The target was the ribonuclease P protein component from Brachybacterium.

Target sequence: MAGSTWSRHRLRSSDDFSAVTRGGVRSARSHVVVHLALLEQGDDAPRVGFVVSKKVGNSVIRHRVARRFREIVRHHLAEFPTGSTAVLRALPGIEQIPFTDLEDEVLGALGTATRKLEKRRAAASSAS

Starting minibinder sequence: QFEFVIYGDTPKEMQEEMKEQLIDEHRNNGLSKEEALRVMMQFNAIFGGFDDFDFDSFLKELQ

Predicted starting complex, target first:
């Protein structure tokens, strides 16, 4: 095999990409939504990103929120599924809660999203 | 090691920001073509954007 076969695959439609991607689940808390997706053959370290739109606040507020997300992820990276990409989406008001409350919301939402992902994968395996 | 931050409000803005960051990471910070494609595919799966995203153009930028 000359490298990864899916990296050379001509993926042009949502059906093609859906065939190699599993996941796309979400879980919301009061101030954060955790999105989680997994490629079927992904076993790399998790990748985590942040969505901090203008609805959250001005540039100073948005950068502060991103820094708090970074710290939470740095402390809890092992709780993110292997091969996953996760997105933490900030909701308005997030800048006003204590760090530990935000941390609890992220971890709770991540746990729920992970369980949804596992349920979806188990259901797909049973149906075949 | 790679992280991303998106400030866009619409799915289109978010896709473009993600694409630009992945291309930059590939060209300047050693992100592999395979990792960049993986992240972009997972991002689109999260936000339902496969139909609207030009993967052919993106893959050319990763060369």
């Amino acid at each position: 095999m000359a490298g990864s076969t899916w990296s050379r695959h001509r993926l042009r439609s949502s059906d093609d990409f859906s065939a190699v991607t599993r996941g796309g689940v979400r879980s919301a808390r009061s101030h954060v939504v955790v999105h989680l997706a997994l490629l079927e053959q992904g076993d790399d370290a998790p990748r985590v990103g942040f969505v901090v739109s203008k609805k959250v606040g001005n540039s100073v507020i948005r950068h502060r929120v991103a820094r708090r997300f970074r710290e939470i992820v740095r402390h809890h990276l092992a709780e993110f599924p292997t091969g996953s990409t996760a997105v933490l989406r900030a909701l308005p008001g997030i800048e006003q809660i204590p760090f530990t409350d935000l941390e609890d919301e992220v971890l709770g939402a991540l746990g729920t999203a992970t369980r949804k992902l596992e349920k979806r994968r188990a259901a797909a395996s049973s149906a075949s | 090691q790679f992280e991303f931050v998106i400030y866009g409000d619409t799915p289109k803005e978010m896709q473009e920001e993600m694409k630009e960051q992945l291309i930059d990471e590939h060209r300047n910070n050693g992100l592999s073509k395979e990792e960049a494609l993986r992240v972009m595919m997972q991002f689109n799966a999260i936000f339902g954007g496969f139909d609207d995203f030009d993967f052919d153009s993106f893959l050319k930028e990763l060369q």

All structures and changes in binding described here were predicted by computation, not measured.

The first mutant combined Y7T, V39T and A45M. Binder Tyr7 had packed against target Val52 and Arg62 and hydrogen-bonded to His63, while binder Val39 lay against target Arg47 and binder Ala45 against target Thr21. Predicted binding was improved, and this mutant became the parent. Both threonines made only light contact, but Met45, in the binder's second helix, extended to target Gly23, Ala37 and Leu39. Its longer nonpolar chain probably covered surface that alanine could not reach, although its contribution was not isolated.

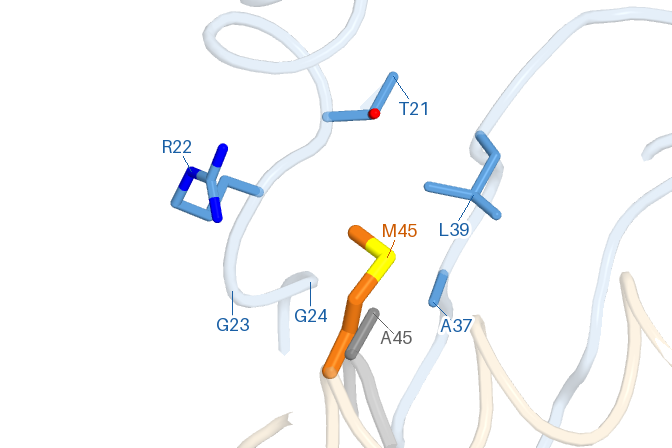
A45M near target Thr21, Gly23, Ala37 and Leu39, with the old side chain in gray, the new one in orange and target residues in blue. Throughout, dashed lines are the polar contacts of just the one model drawn; the text goes by what most predictions agree on, which may be fewer bonds.

V5T changed a residue of the binder's strand that only grazed target Phe50 and Arg70. It was predicted to be deleterious. Thr5 made the same light contacts, which left the result unexplained, though elsewhere binder Arg38, Gln42 and Met45 lost some of their interactions.

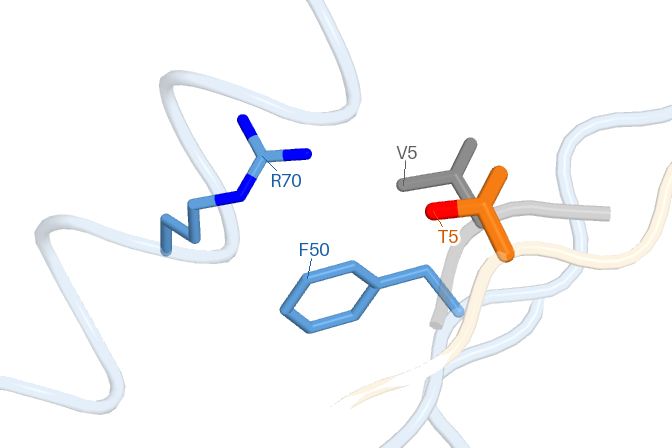
V5T beside target Phe50 and Arg70.

F4L, M45R and F47D were tried together. Binder Phe4 had rested on target Val48, Gly49, Thr85 and Val87, with a backbone hydrogen bond to Phe50. Binder Met45 covered the target's patch around Ala37, and binder Phe47 met target His35, Val51 and Val87. Predicted binding was greatly reduced, and the complex could not be modelled reliably. Placing charges on largely nonpolar surfaces while shrinking Phe4 was a plausible cause.

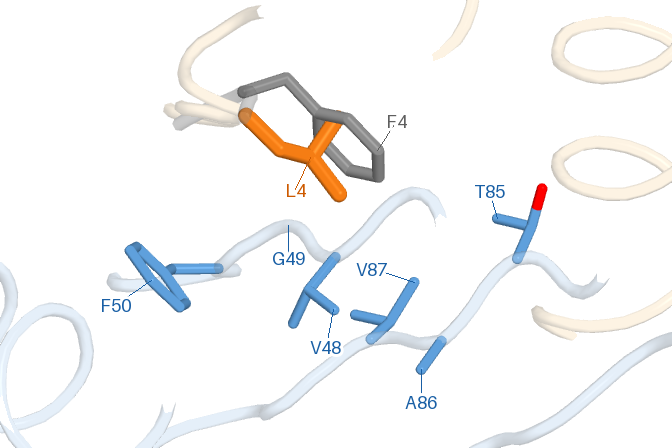
F4L laid onto the parent's pose, near target Val48, Gly49, Thr85 and Val87.

The next mutant carried F2W and F43N. Binder Phe2 had leaned on target Arg47, and binder Phe43 just brushed target Val87. The pair was predicted to be strongly deleterious, with no dependable binding arrangement. Tryptophan may have been too bulky, or asparagine may have weakened the binder's hydrophobic core.

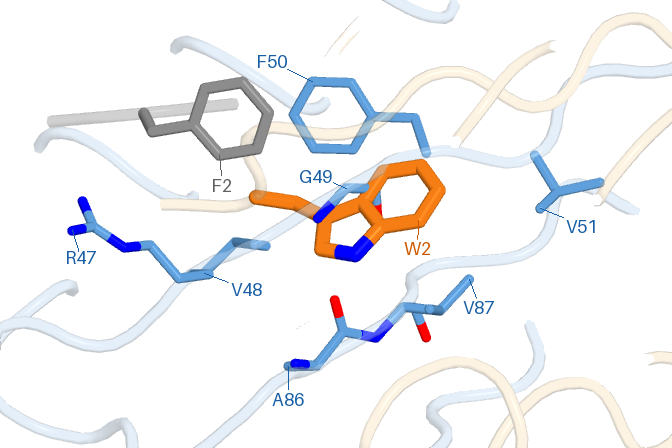
F2W laid onto the parent's pose, near target Arg47, Val48 and Phe50.

F4D, on its own, replaced the binder ring that lay over target Val48, Gly49, Thr85 and Val87. Predicted binding was sharply reduced, and the binder's placement became uncertain. Aspartate probably left this site unfilled and put a charge where it could not easily stay hydrated.

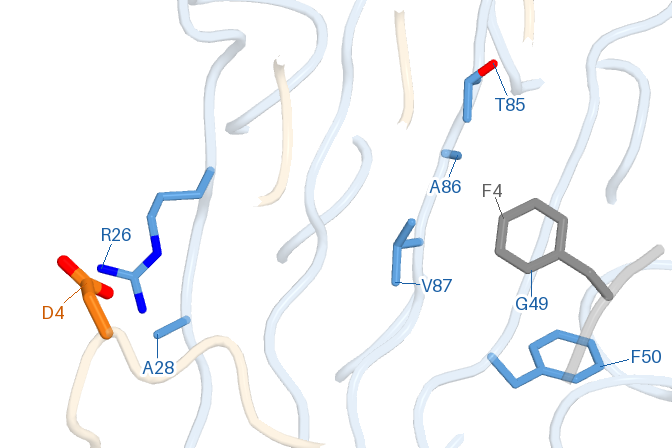
F4D laid onto the parent's pose, near target Gly49, Thr85 and Val87.

F4Y was paired with E35Q. Binder Phe4 occupied the site at target Gly49, while binder Glu35 formed a salt bridge with target Arg47 but also sat near the like-charged Asp44. The combination was predicted to be deleterious. The binder shifted, Tyr4 kept its backbone bond to target Phe50 without the former packing, and Gln35 made only faint contact with target Trp6 and Arg47. Either loss could have mattered.

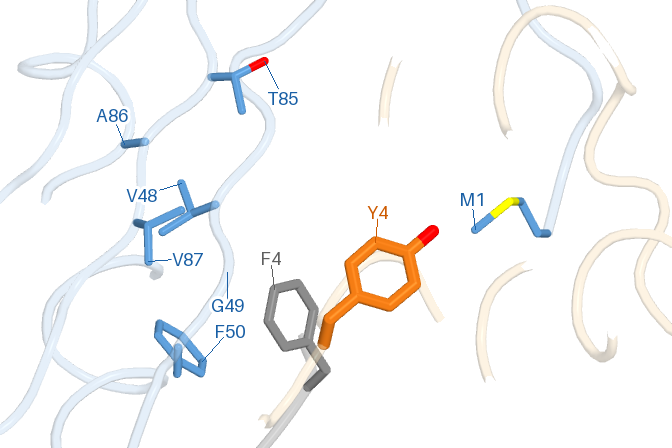
F4Y near target Val48, Gly49, Phe50 and Val87.

D9N, I46V and F47Y came next. Binder Asp9 lightly touched target Ser53 and Lys54, binder Ile46 packed against target His35 and Ala37, and binder Phe47 against target His35, Val51 and Val87. Predicted binding was greatly reduced, and no trustworthy pose emerged. A shorter side chain and an added hydroxyl may have spoiled the helix's fit against the target's sheet, but the mutations were not separated.

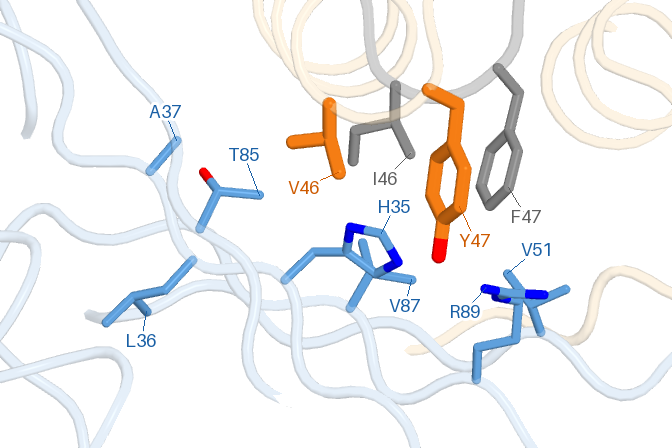
F47Y and I46V near target His35, Ala37, Val51 and Val87.

F4Y was then tested alone, adding just a hydroxyl to the ring that contacted target Val48, Gly49, Thr85 and Val87. It was predicted to be deleterious. The binder again moved, and Tyr4 retained the packing on target Gly49 and the backbone bond to Phe50 but lost the rest. The site seemed to accommodate a polar tip poorly.

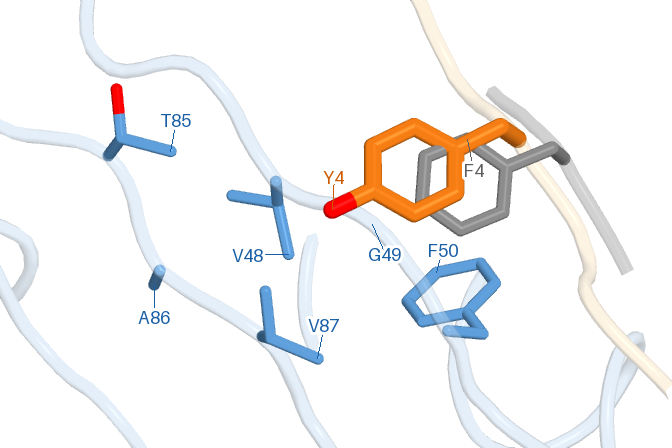
F4Y near target Gly49, Phe50, Thr85 and Val87.

Another mutant combined G8S, E35Y and L59E. Binder Gly8 had grazed target Ser53, binder Glu35 sat between target Asp44 and Arg47, and binder Leu59 had no lasting contact. Predicted binding was improved, and all three mutations passed into the new parent. Tyr35 packed against target Asp44 and Arg47 and hydrogen-bonded to the backbone of Ala45, while Ser8 and Glu59 made only marginal contacts. Tyrosine plausibly suited this target loop by offering a flat face to the arginine without repelling the aspartate.

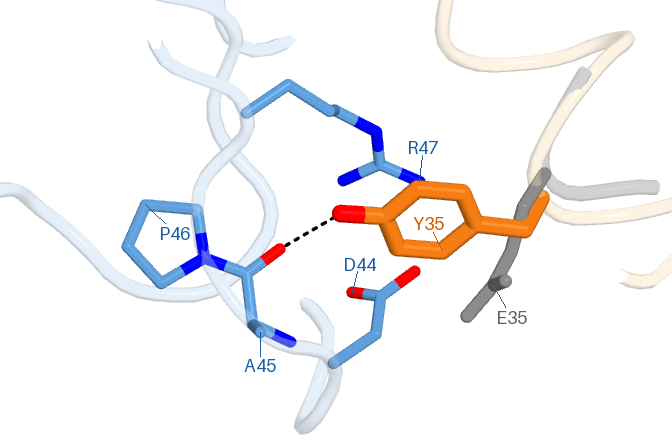
E35Y beside target Asp44, Ala45, Pro46 and Arg47.

Y35W enlarged the ring that had just come to touch target Asp44, Ala45 and Arg47. It was predicted to be strongly deleterious. Trp35 still lay against target Arg47 but lost the Asp44 packing and the bond to the Ala45 backbone, suggesting that an aromatic ring alone was not enough.

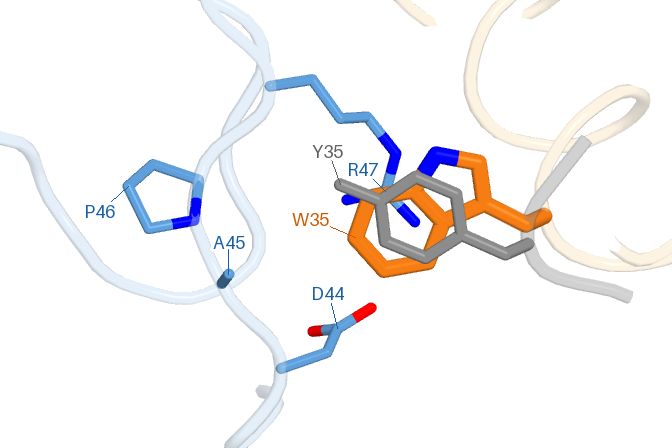
Y35W beside the target's stretch from Asp44 to Arg47.

F4I, Q42E and F55Y were introduced together. Binder Phe4 filled the site at target Gly49, and binder Phe55 had no persistent contact. Binder Gln42 packed against target Ala37, Leu38 and Leu39, and hydrogen-bonded to Thr85 and the backbones of Leu39 and Gly83. Predicted binding was greatly reduced, with no reliable model of the complex. Glutamate lacks the amide that can donate hydrogen bonds to backbone carbonyls, and isoleucine lacks a flat ring, so either could have been responsible.

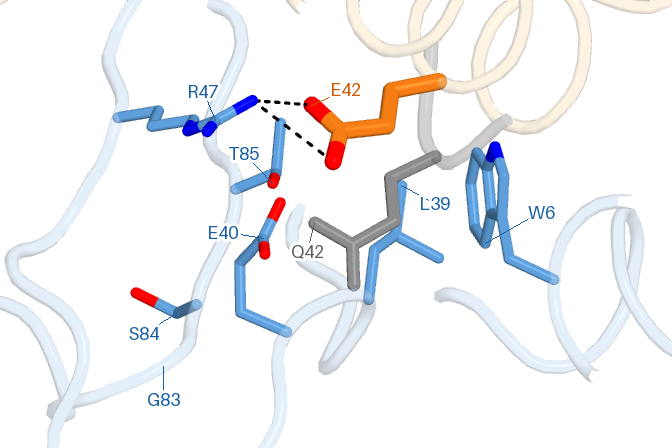
Q42E near target Leu39, Gly83 and Thr85.

The next mutant carried R38H, F53V and E59L. Binder Arg38 had formed a salt bridge with target Glu40 and packed against Arg47 despite their like charges. Binder Phe53 made no steady contact, and binder Glu59 skimmed target Thr5 and Arg8. The set was predicted to be deleterious. His38 touched target Leu39 and hydrogen-bonded to Arg47, Leu59 reached target Arg12 and Ser13, and Val53 stayed clear of the target. These gains may not have offset the lost salt bridge or reduced packing within the binder.

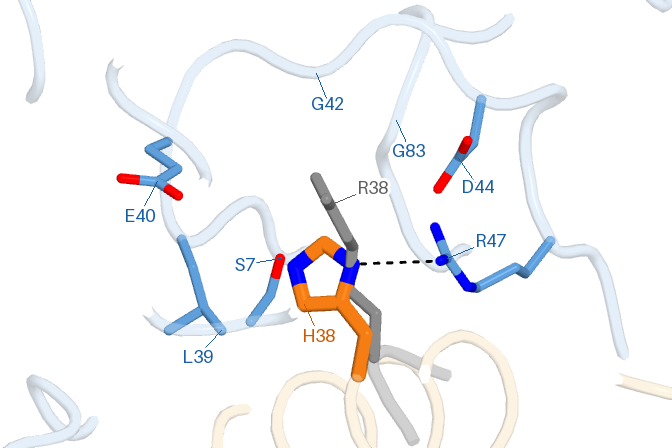
R38H near target Leu39, Glu40 and Arg47.

E3D, Q42M and D56E altered three polar binder residues. Glu3 had packed against target Phe50 and formed a salt bridge with Arg70, Gln42 bonded to target Leu39, Gly83 and Thr85, and Asp56 paired with target Arg8. Predicted binding was sharply reduced. In a shifted pose, Asp3 only grazed target Val48, Met42 packed around target Ala37 without hydrogen bonds, and Glu56 lay against target Trp6. The loss of polar pairings at all three positions was a likely cause.

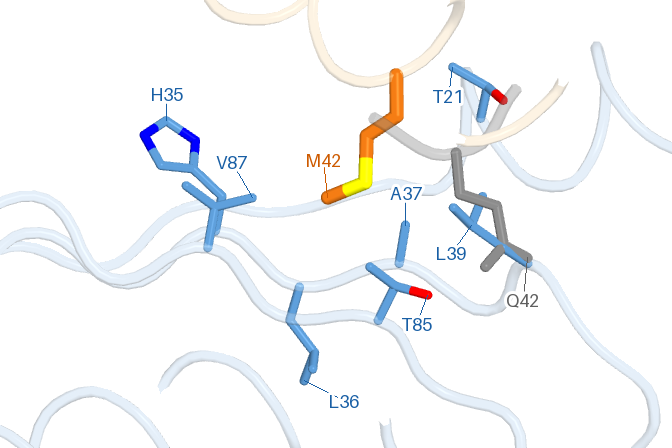
Q42M near target His35, Ala37, Leu39 and Thr85.

E3F, T39L and I46M followed. Binder Glu3 paired with target Arg70, binder Thr39 hydrogen-bonded to target Arg47, and binder Ile46 covered target His35, Leu36, Ala37 and Thr85. The mutant was predicted to be strongly deleterious. The binder moved, bringing Phe3 onto target Val48, Phe50, Val73 and Arg74 and Leu39 onto target Leu39 and Thr85, while Met46 kept only target His35. The new nonpolar contacts apparently did not make up for the lost polar bonds and Ile46 packing.

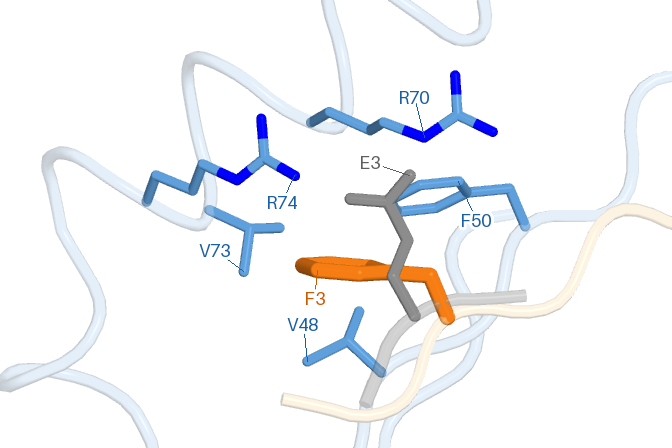
E3F near target Val48, Phe50, Arg70, Val73 and Arg74.

Y35E restored the starting residue in place of the tyrosine that touched target Asp44, Ala45 and Arg47. Predicted binding was reduced. Glu35 regained the salt bridge with target Arg47 but lost the ring packing and the bond to the Ala45 backbone. This single reversion supported a contribution from Tyr35 to the earlier gain.

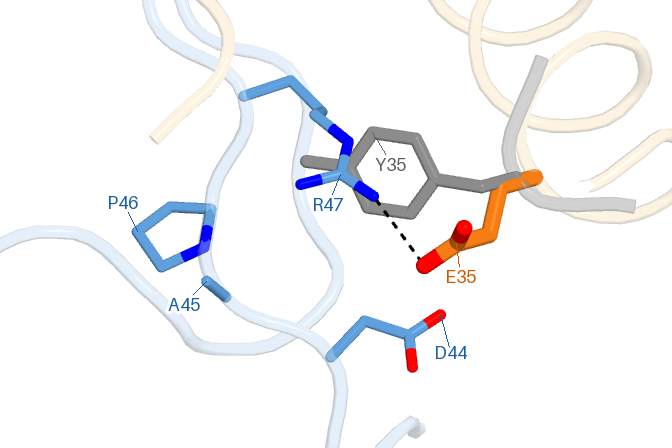
Y35E beside target Asp44, Ala45 and Arg47.

M18L changed a residue in the binder's first helix that had no sustained target contact. It was predicted to be beneficial and was carried forward. Leu18 also stayed off the target, but binder Tyr35 gained packing on target Ala45 and hydrogen bonds with Pro46 and Arg47. The effect was presumably indirect, perhaps through better packing inside the binder.

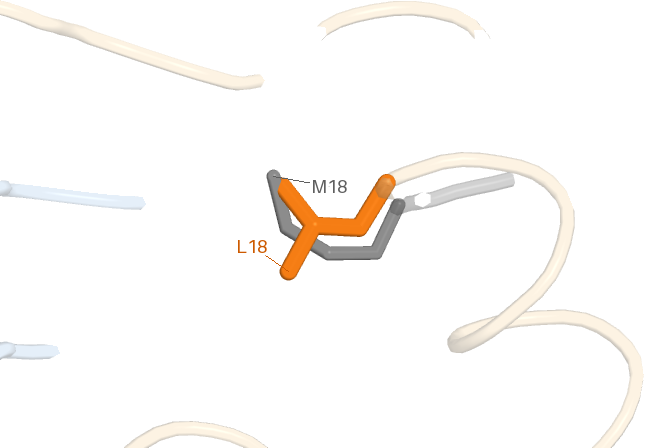
M18L, with no target residue close enough to be drawn.

Y35E, M45A and E59L reverted three binder positions. Tyr35 had engaged target Asp44 through Arg47, Met45 covered target Val20, Gly23, Ala37 and Leu39 with a backbone bond to Gly24, and Glu59 touched target Trp6. Predicted binding was greatly reduced. Glu35 paired with target Arg47 but again lay near Asp44, Ala45 lost target Ala37 and Gly24, and Leu59 had no lasting contact. The drop exceeded that for Y35E alone in the previous parent, hinting that Met45 or Glu59 also mattered.

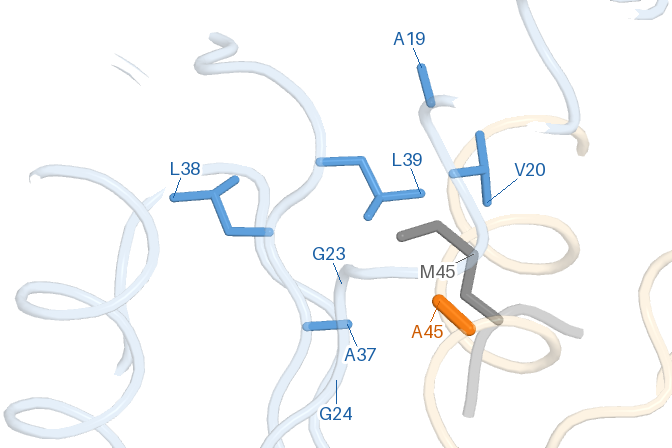
M45A near target Val20, Gly23, Gly24, Ala37 and Leu39.

Q1P was combined with V5T. Binder Gln1 had brushed target Ala45, Pro46 and Leu77, and binder Val5 target Phe50 and Arg70. The pair was predicted to be beneficial and became the parent. Pro1 settled against target Leu77, while Thr5 again made only light contact. Since V5T alone had been unfavorable in an earlier parent, proline's compact nonpolar ring was the likelier source of the gain, though it was not tested separately.

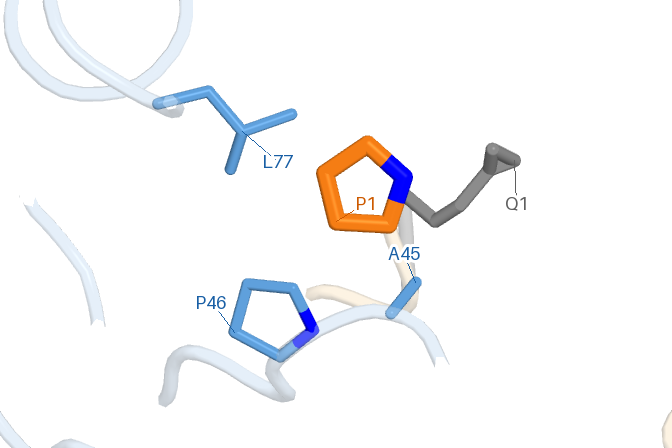
Q1P near target Ala45, Pro46 and Leu77.

Y35W was tried again in this parent, where binder Tyr35 packed against target Asp44, Ala45 and Arg47 and hydrogen-bonded to the backbones of Ala45 and Pro46. Predicted binding was sharply reduced. Trp35 contacted target Asp44 and Arg47 and gained a hydrogen bond to Asp44, but made neither backbone bond. As before, it seemed unable to stand in for tyrosine's hydroxyl.

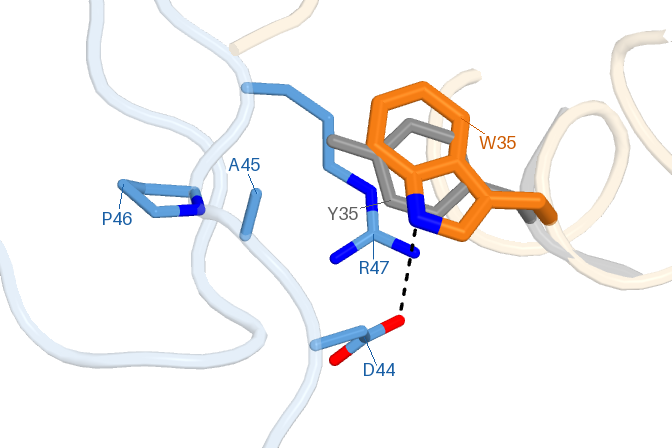
Y35W beside target Asp44, Ala45, Pro46 and Arg47.

The best design overall was the Q1P/V5T mutant, which also retained Y7T, G8S, M18L, E35Y, V39T, A45M and L59E. Its predicted binding was greatly improved over the start, and its interface was modelled with confidence.

Final sequence: PFEFTITSDTPKEMQEELKEQLIDEHRNNGLSKEYALRTMMQFNMIFGGFDDFDFDSFEKELQ

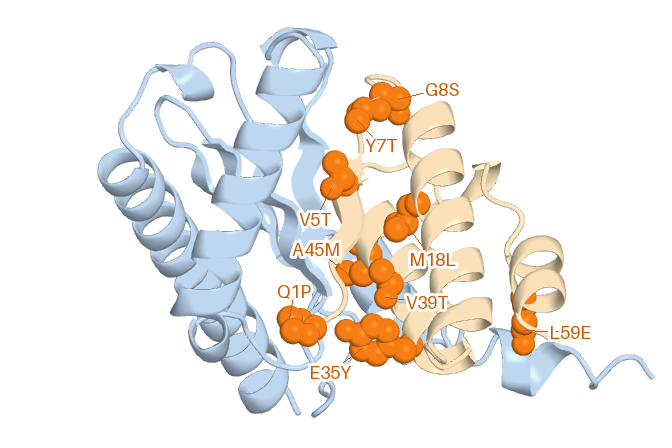
The final complex, with the target in pale blue, the binder in pale orange and side chains that differ from the start as orange spheres.

The predictions favored a binder whose Phe2, Phe4 and Ile6 formed backbone hydrogen bonds along target Val48, Phe50 and Val52, with a helix lying over the neighboring sheet. Single mutations gave the clearest preferences: phenylalanine at binder position 4 over target Val48 and Gly49, tyrosine at 35 against the target loop leading to Arg47, and leucine at 18, away from the interface.

Combined mutations gave weaker support for an amide at binder position 42, bonding to target Leu39, Gly83 and Thr85, and for nonpolar Met45, Ile46 and Phe47 over target Val20, His35, Ala37 and Val87. The same caution applied to binder Pro1 on target Leu77, binder Glu3 by target Arg70, binder Arg38 by target Glu40 and Asp44, and binder Thr39 on target Arg47. The predictions disfavored aspartate or tyrosine at position 4 and tryptophan or glutamate at 35, along with combinations that put charges on the helix's nonpolar face or traded established polar bonds for hydrophobic bulk.